# Substitutions in a minibinder against a CoA-binding domain-containing protein

The target is a CoA-binding domain-containing protein.

Target sequence: MIERVVRGMRTVAVVGASASPDRPSHQVARYLLDRGVDVVAVNPNLDELFGRPAYPTLLALPGPVDVVDVFRRPEAVPTIAEQAVALGAGALWLQFGVISEEGARIAAEGGLDVVVDRCLKVEHALLR

Starting binder sequence: DEPKYPPENSEEYKEVKKELEELYKEAKEALEKGSEKAKVLAERLKEYIRNYAAKISMNEEEDRYFELLDKVQ

Modelled complex:
């Protein structure tokens, strides 16, 4: 599953993206963008990231994404999962420490691949 | 909001970084010598990155780890 998700991703929405360089969400987003992945930042407190537009929610995105990559409190994940299903995303990726059984269930029942407690950057780098 | 990386002066960071560097050195030396151990040591480094080192910021150091893993393939 992880290999399929990573090898097939062309567009990734980073939910909880940050402008602070010391944050994991920032470092992962930069890594993916530098590697040719079409990265879209989702954070209601950002107007842009890396010179690209940021969006307040997944529902505001201009098009579908392959992976919804989540850096948020576990309590936020069920809502994000519902939005990812509604958006027609291919996968819900819950970054390290982001563990929501309800959110994972919602995404899985909505037909998404689900990855929990892994780093998208590390898995991409290891599959070179 | 989101988890932060542990500070570089924390014991958690220091312990992970030390083990990461030891694994890197061992794998690199084995590769340079053409040792049969290079693949096993590279796999150990890879699993350590996946399970532990991903929890700290590896920023400036990470390229050389992944470059080594590529070479051992």
């Amino acid at each position: 599953m992880i290999e399929r998700v990573v090898r097939g991703m062309r567009t990734v929405a980073v939910v909880g993206a940050s402008a602070s360089p010391d944050r994991p969400s920032h470092q992962v987003a930069r890594y993916l963008l530098d590697r040719g992945v079409d990265v879209v930042a989702v954070n209601p407190n950002l107007d842009e990231l890396f010179g690209r537009p940021a969006y307040p929610t997944l529902l505001a995105l201009p098009g579908p994404v392959d992976v919804v990559d989540v850096f948020r409190r576990p309590e936020a994940v069920p809502t994000i999962a519902e939005q990812a299903v509604a958006l027609g995303a291919g996968a819900l990726w819950l970054q390290f420490g982001v563990i929501s059984e309800e959110g994972a269930r919602i995404a899985a029942e909505g037909g998404l691949d689900v990855v929990v407690d892994r780093c998208l950057k590390v898995e991409h780098a290891l599959l070179r | 909001d989101e988890p932060k990386y542990p500070p570089e002066n924390s014991e958690e960071y220091k312990e992970v970084k030390k083990e990461l560097e030891e694994l890197y050195k061992e794998a690199k030396e084995a590769l340079e010598k053409g040792s049969e151990k290079a693949k096993v040591l590279a796999e150990r480094l890879k699993e350590y990155i996946r399970n532990y080192a991903a929890k700290i910021s590896m920023n400036e150091e990470e390229d050389r780890y992944f470059e080594l893993l590529d070479k051992v393939q």

All structures and binding outcomes described here are computational predictions, and none has been measured in the laboratory.

1. The predicted effect of R50H, in the binder's second helix, is unfavorable. A long, positively charged side chain gives way to a shorter, mostly neutral ring. Neither the starting design nor the variant settles into a reliable position on the target, so no contact explains the decline.

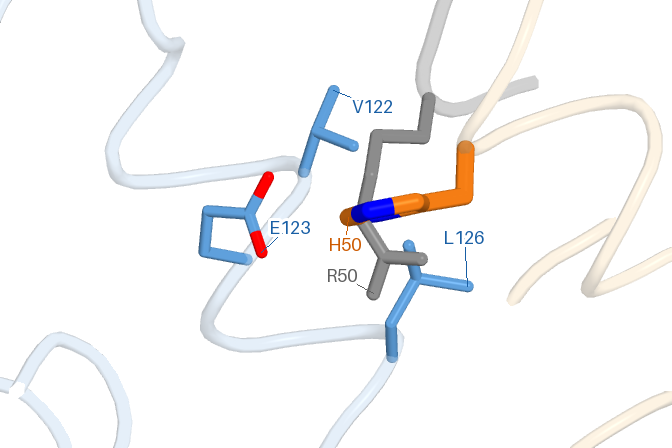
R50H near target Val122, Glu123 and Leu126, with the old side chain gray, the new one orange and target residues blue. Only one of the repeated predictions is pictured each time, with dashes for its possible hydrogen bonds; some don't hold up in repeat predictions, and the text doesn't count them.

2. Carrying E2Q, A54E, S57E and D70S, the binder is predicted to interact more weakly than the starting design. These substitutions redistribute negative charge across the N-terminal loop, the second helix, the loop after it and the third helix. The binding mode remains uncertain, and their effects cannot be separated.

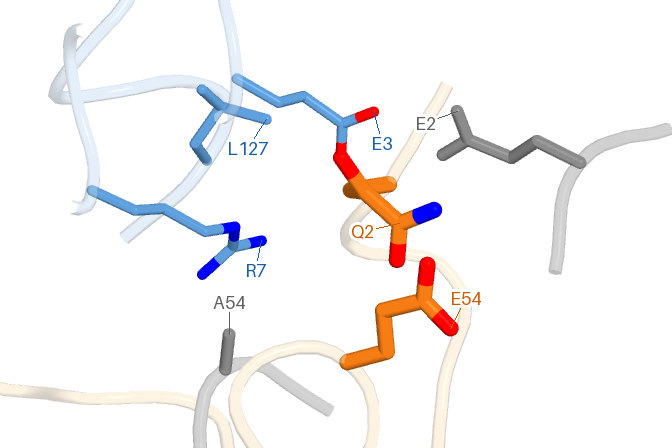
E2Q and A54E on superposed binders, with target Glu3, Arg7 and Leu127.

3. R50H combined with F66V tends to worsen modelled binding. Valine replaces an aromatic ring in the third helix with a small branched group, and again no dependable complex emerges. Since R50H is unfavorable alone, the valine's own contribution is unclear.

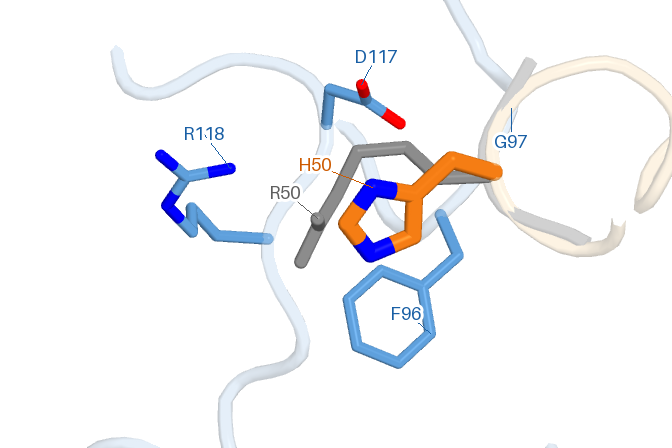
R50H on superposed binders, with target Phe96, Gly97, Asp117 and Arg118.

4. The modelled complex bearing R50E is likely looser than that of the starting design. Neutralizing and reversing the charge both fare poorly, which suggests a preference for arginine, although the placement is too uncertain to identify a partner. The starting sequence remains the best design so far.

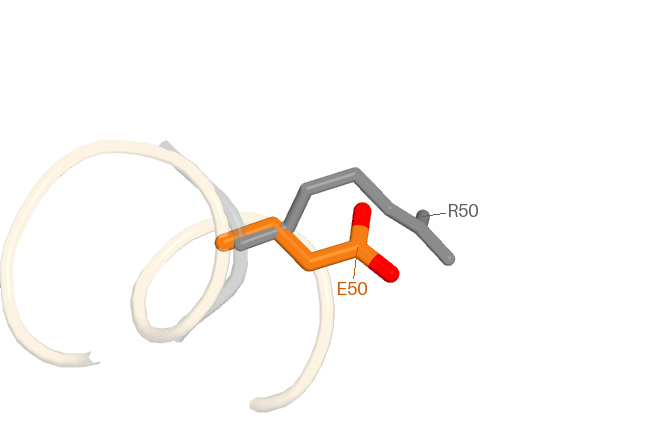
R50E on superposed binders, with no target residue close enough to be drawn.

5. With F66Y, predicted binding rises sharply. The binder now adopts a well-defined position, with Tyr66 of its third helix resting against Ala125, Leu126 and Arg128 at the target's C-terminal end. Tyrosine adds only a hydroxyl, and a ring with a polar tip may suit this boundary between nonpolar and charged residues. No hydrogen bond from the hydroxyl is evident, however, so the size of the gain is not fully explained. F66Y is carried forward.

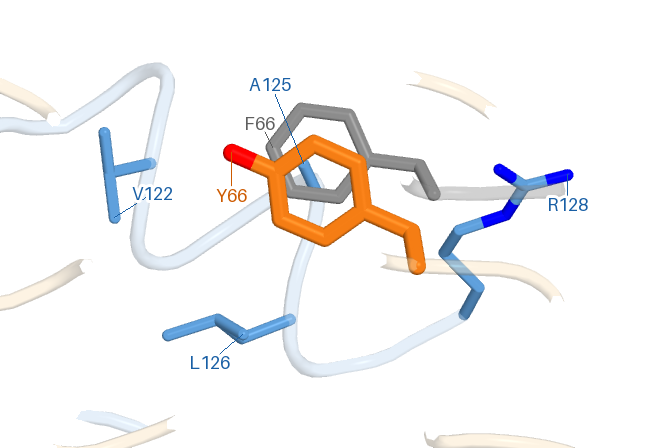
F66Y with target Val122, Ala125, Leu126 and Arg128.

6. The K4P variant is predicted to bind about as strongly as the best design so far. In the binder's N-terminal loop, Lys4 lies against target Asp22 and Arg23, forming a salt bridge with the former while bringing its positive charge close to the latter. Proline keeps the packing and removes both attraction and repulsion, which plausibly cancel. Lys4 is retained.

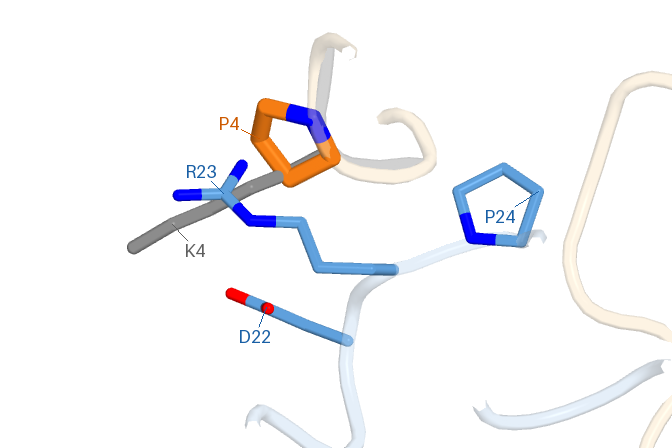
K4P with target Asp22, Arg23 and Pro24.

7. P6L is computed to be unfavorable for binding. Neither residue makes lasting contact with the target, but the surrounding loop rearranges. Binder Glu2 loses its packing on target Pro24 and its hydrogen bonds involving the backbone at Arg23 and Ser25. It gains a salt bridge to Arg23, while binder Pro3 meets target Phe71 and binder Tyr5 hydrogen-bonds to target Gln27. These gains evidently do not compensate, suggesting that the rigid Pro6 holds the loop in a better shape.

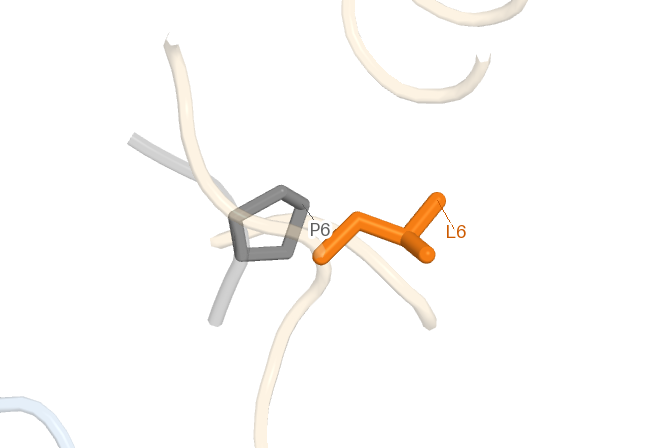
P6L, with no target residue close enough to be drawn.

8. Carrying D63E and D70E, the binder forms a much stronger predicted interaction than the best design so far. Both aspartates, in the third helix, only graze target Arg128. Glu63 forms salt bridges with target Arg35 and Arg128, and Glu70 both packs and pairs its charge with Arg128. The binder's charge is unchanged, so the gain probably comes from the reach of an extra methylene group. Both substitutions are kept, and neither can be credited alone.

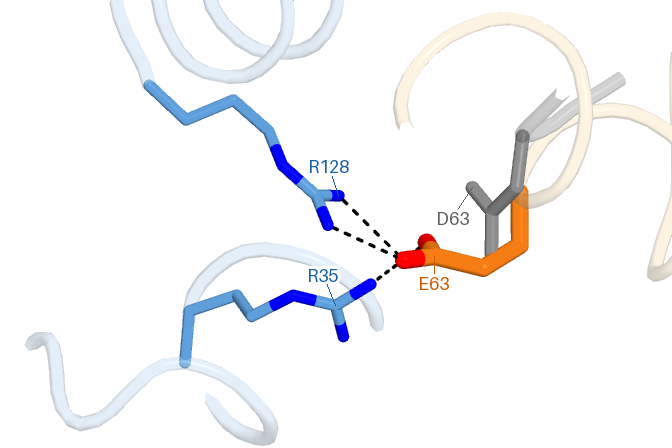
D63E with target Arg35 and Arg128.

9. Together, Y5F, I49L, S57N and N59D tend to improve modelled binding. Binder Phe5 preserves the backbone hydrogen bond to target Asp22 and the packing on Arg23, Pro24 and Gln27, and now also lies against Asp22. In the second helix, Leu49 packs on target Leu126, whereas isoleucine only brushed Val122. In the following loop, Asn57 retains serine's hydrogen bond to target Gln27, and Asp59 gives up a marginal contact with that residue. Binder Ala54 shifts from target Val122 to Cys119, and binder Lys55 leaves target Phe96. Better nonpolar fit may underlie the gain, though no substitution is isolated. This variant becomes the best design so far.

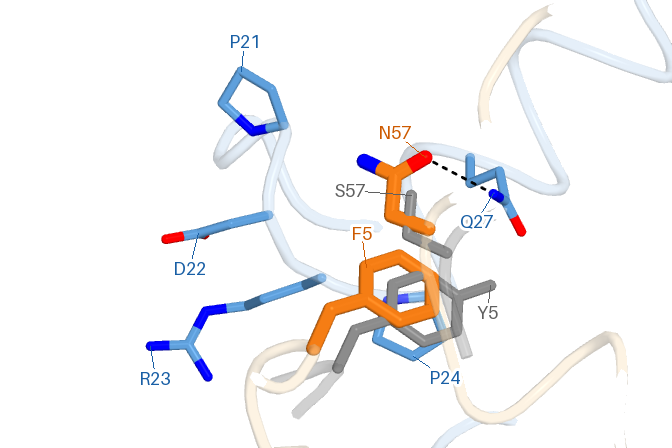
Y5F and S57N with target Pro21, Asp22, Arg23, Pro24 and Gln27.

10. The complex bearing Y66D is predicted to be far looser than that of the best design so far. Binder Tyr66 covers target Ala125 and Leu126, whereas the aspartate variant has no reliable binding mode. A short, charged side chain is presumably unable to cover this nonpolar patch, and the loss from one substitution marks the position as a likely anchor.

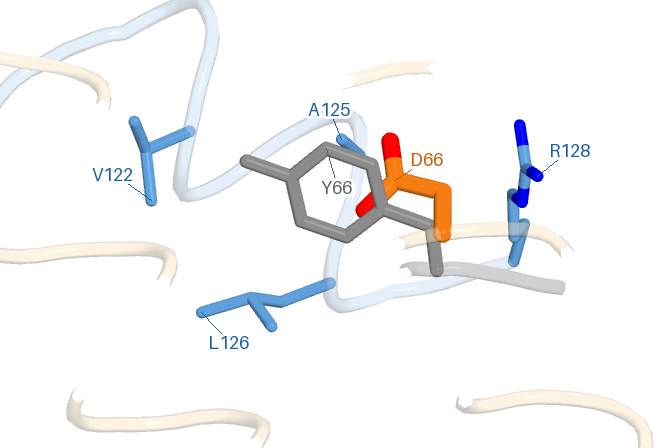
Y66D on superposed binders, with target Val122, Ala125, Leu126 and Arg128.

11. With K4E, K17E, K33S and D59N, predicted binding falls steeply. The model no longer places the binder with confidence. Of the replaced residues, only Lys4 has steady target contacts, as Lys17 and Lys33 in the first helix and Asp59 make none. Because proline is tolerated at position 4, losing the salt bridge is an unlikely explanation by itself. Repulsion between Glu4 and target Asp22 may contribute, as may the other substitutions.

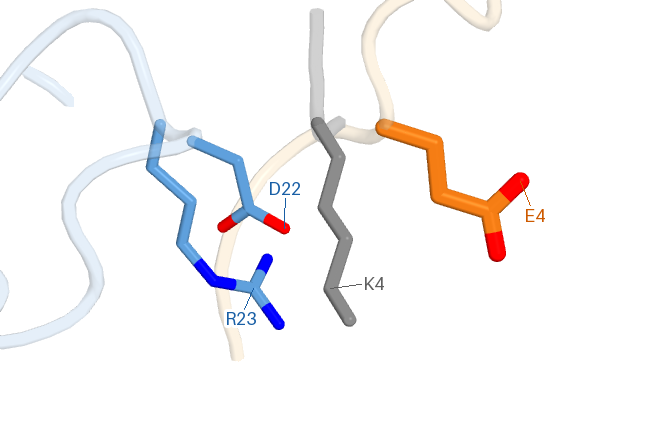
K4E on superposed binders, with target Asp22 and Arg23.

12. The variant with E62D and Y66Q is expected to bind much less strongly. Before the change, binder Glu62 forms a salt bridge with target Lys121 and Tyr66 rests on target Ala125 and Leu126; afterwards, no well-defined complex remains. Aspartate may be too short to reach the lysine, and glutamine lacks the ring's broad face. The result with Y66D suggests that removing tyrosine could suffice.

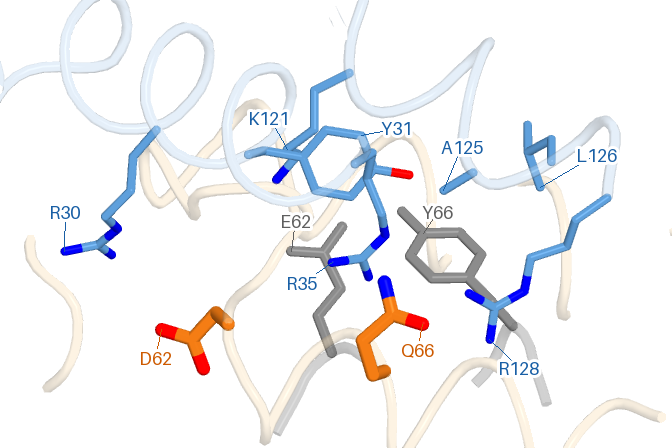
Y66Q and E62D on superposed binders, with target residues including Lys121, Ala125, Leu126 and Arg128.

13. The computed effect of N51E and A53F, both in the second helix, is strongly unfavorable. Binder Asn51 lightly touches target Phe96 and Arg118, and Ala53 skims target Val122, while neither replacement makes steady contact. Farther away, binder Asn57 loses its hydrogen bond to target Gln27, and binder Gln73 its bond to the backbone of target Arg128. The bulky ring or the added charge may disturb how the binder sits.

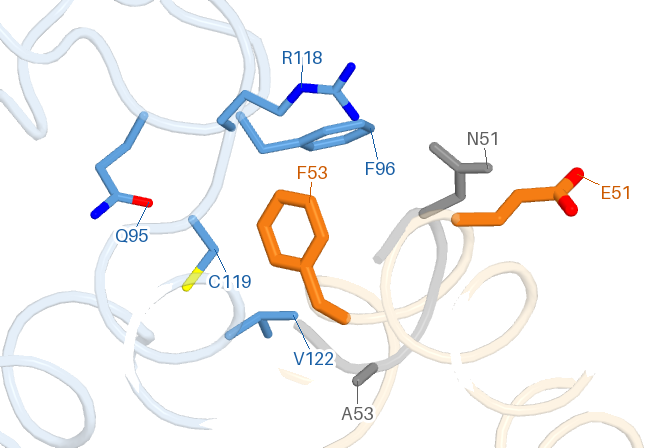
A53F and N51E with target Gln95, Phe96, Arg118, Cys119 and Val122.

14. Carrying E2F and A54G, the binder interacts more weakly in the model than the best design so far. Binder Glu2 packs on target Arg23, Pro24, Ser25 and Phe71 and hydrogen-bonds to the side chain and backbone of Ser25. Phenylalanine keeps a backbone hydrogen bond to Arg23 but lies against Phe71, Arg72 and Val98, abandoning Ser25. Binder Ala54 packs on target Phe96 and Cys119, which glycine hardly reaches, although binder Lys55 regains contact with Phe96. The lost polar bonds and the missing methyl group could each be responsible.

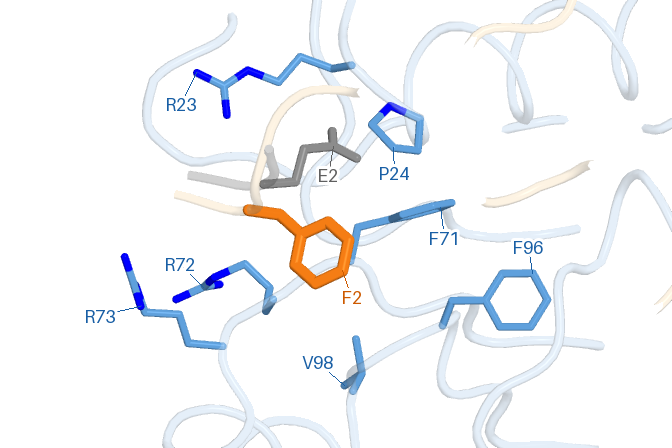
E2F with target residues including Arg23, Pro24, Phe71, Arg72 and Val98.

15. The combination of R50H, Y66G, E67R and E70D greatly worsens predicted binding. The binder's placement becomes uncertain. In the best design so far, Arg50 packs on target Glu123 and Leu126 and forms a salt bridge with Glu123, which histidine is unlikely to reproduce. Gly66 removes the anchoring ring, Arg67 brings positive charge near target Arg128, and Asp70 shortens a side chain that rests on that arginine. Any of these could contribute.

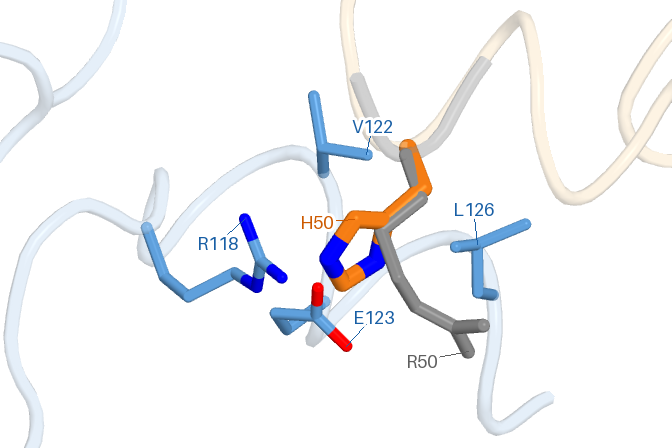
R50H on superposed binders, with target Arg118, Val122, Glu123 and Leu126.

16. The modelled complex bearing D1W, A54V, D59A and E70D is likely much looser than that of the best design so far. No dependable arrangement is found. Binder Asp1 only grazes target Arg23, and Asp59 has no steady partner. Valine may crowd the site that Ala54 occupies against target Phe96 and Cys119, and Asp70 may fall short of target Arg128, but a bulky terminal tryptophan could also interfere.

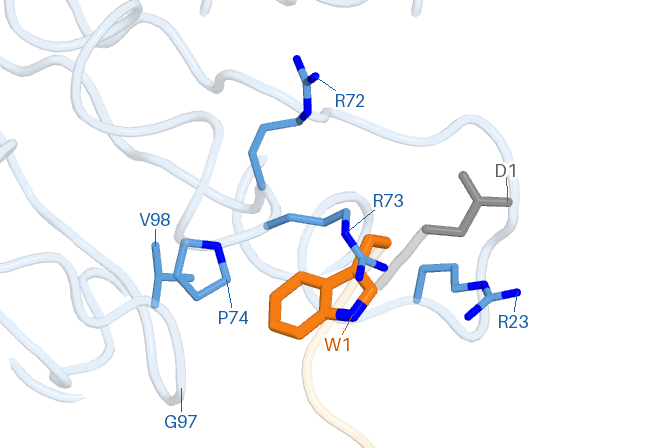
D1W with target residues including Arg23, Arg72, Arg73 and Val98.

17. With P3F, R50F, E63F and E67S, predicted binding drops heavily. The binder again loses its defined position. Its Pro3 only brushes target Arg23 and Pro24, as its Glu67 does target Arg128. The likelier causes are Phe50, which cannot form a salt bridge with target Glu123, and Phe63, which cannot form one with target Arg35 or Arg128.

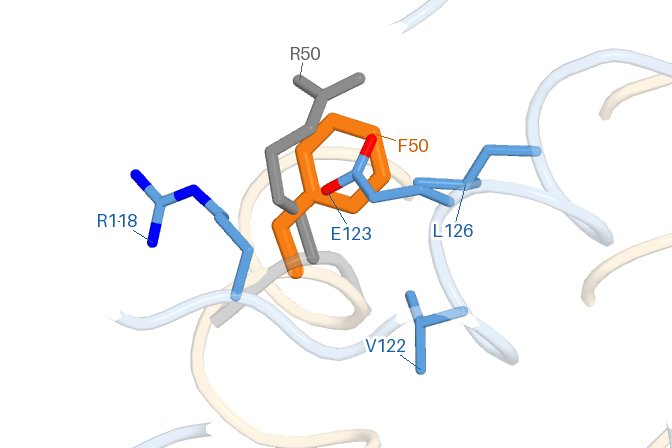
R50F on superposed binders, with target Arg118, Val122, Glu123 and Leu126.

The best design overall is variant 9, which carries Y5F, I49L, S57N, N59D, D63E, F66Y and D70E. It has a confidently modelled interface and is predicted to bind far better than the starting design.

Final binder sequence: DEPKFPPENSEEYKEVKKELEELYKEAKEALEKGSEKAKVLAERLKEYLRNYAAKINMDEEEERYYELLEKVQ

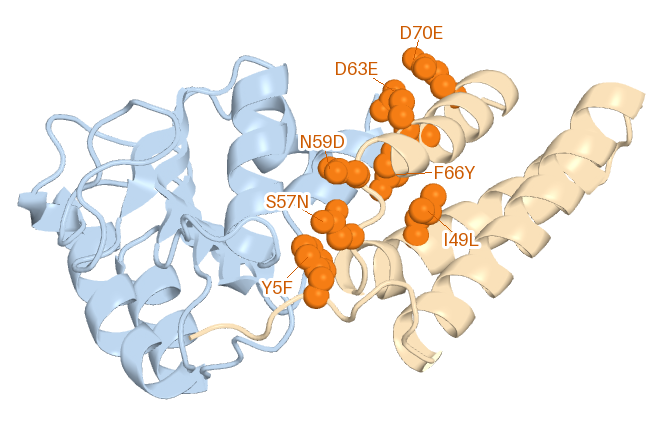
The final complex, with the target pale blue, the binder pale orange and side chains that differ from the start as orange spheres.

The predictions favor a binder that covers the target's C-terminal nonpolar patch and matches the charges around it. Tyrosine at binder position 66, against target Ala125 and Leu126, has the clearest support, with binder Lys46, Leu49 and Arg50 also packing on Leu126. Long charged side chains appear to suit the rim: binder Arg50 for target Glu123, Glu62 for Lys121, Glu63 for Arg35 and Arg128, and Glu70 against Arg128, whose backbone also bonds to binder Gln73.

Elsewhere, the predictions favor a small alanine at binder position 54 against target Phe96 and Cys119, and a polar side chain at 57 for target Gln27. The binder's N-terminal loop engages the target from Asp22 to Gln27 through a hydrogen-bonding Glu2 and an aromatic ring at position 5, probably shaped by Pro6. The models argue against replacing Tyr66, Arg50 or Pro6. More tentatively, since the evidence comes from combined substitutions, they disfavor shortening the rim glutamates, placing an acid at position 4, adding bulk at 53 or 54, and trading polar partners for phenylalanine.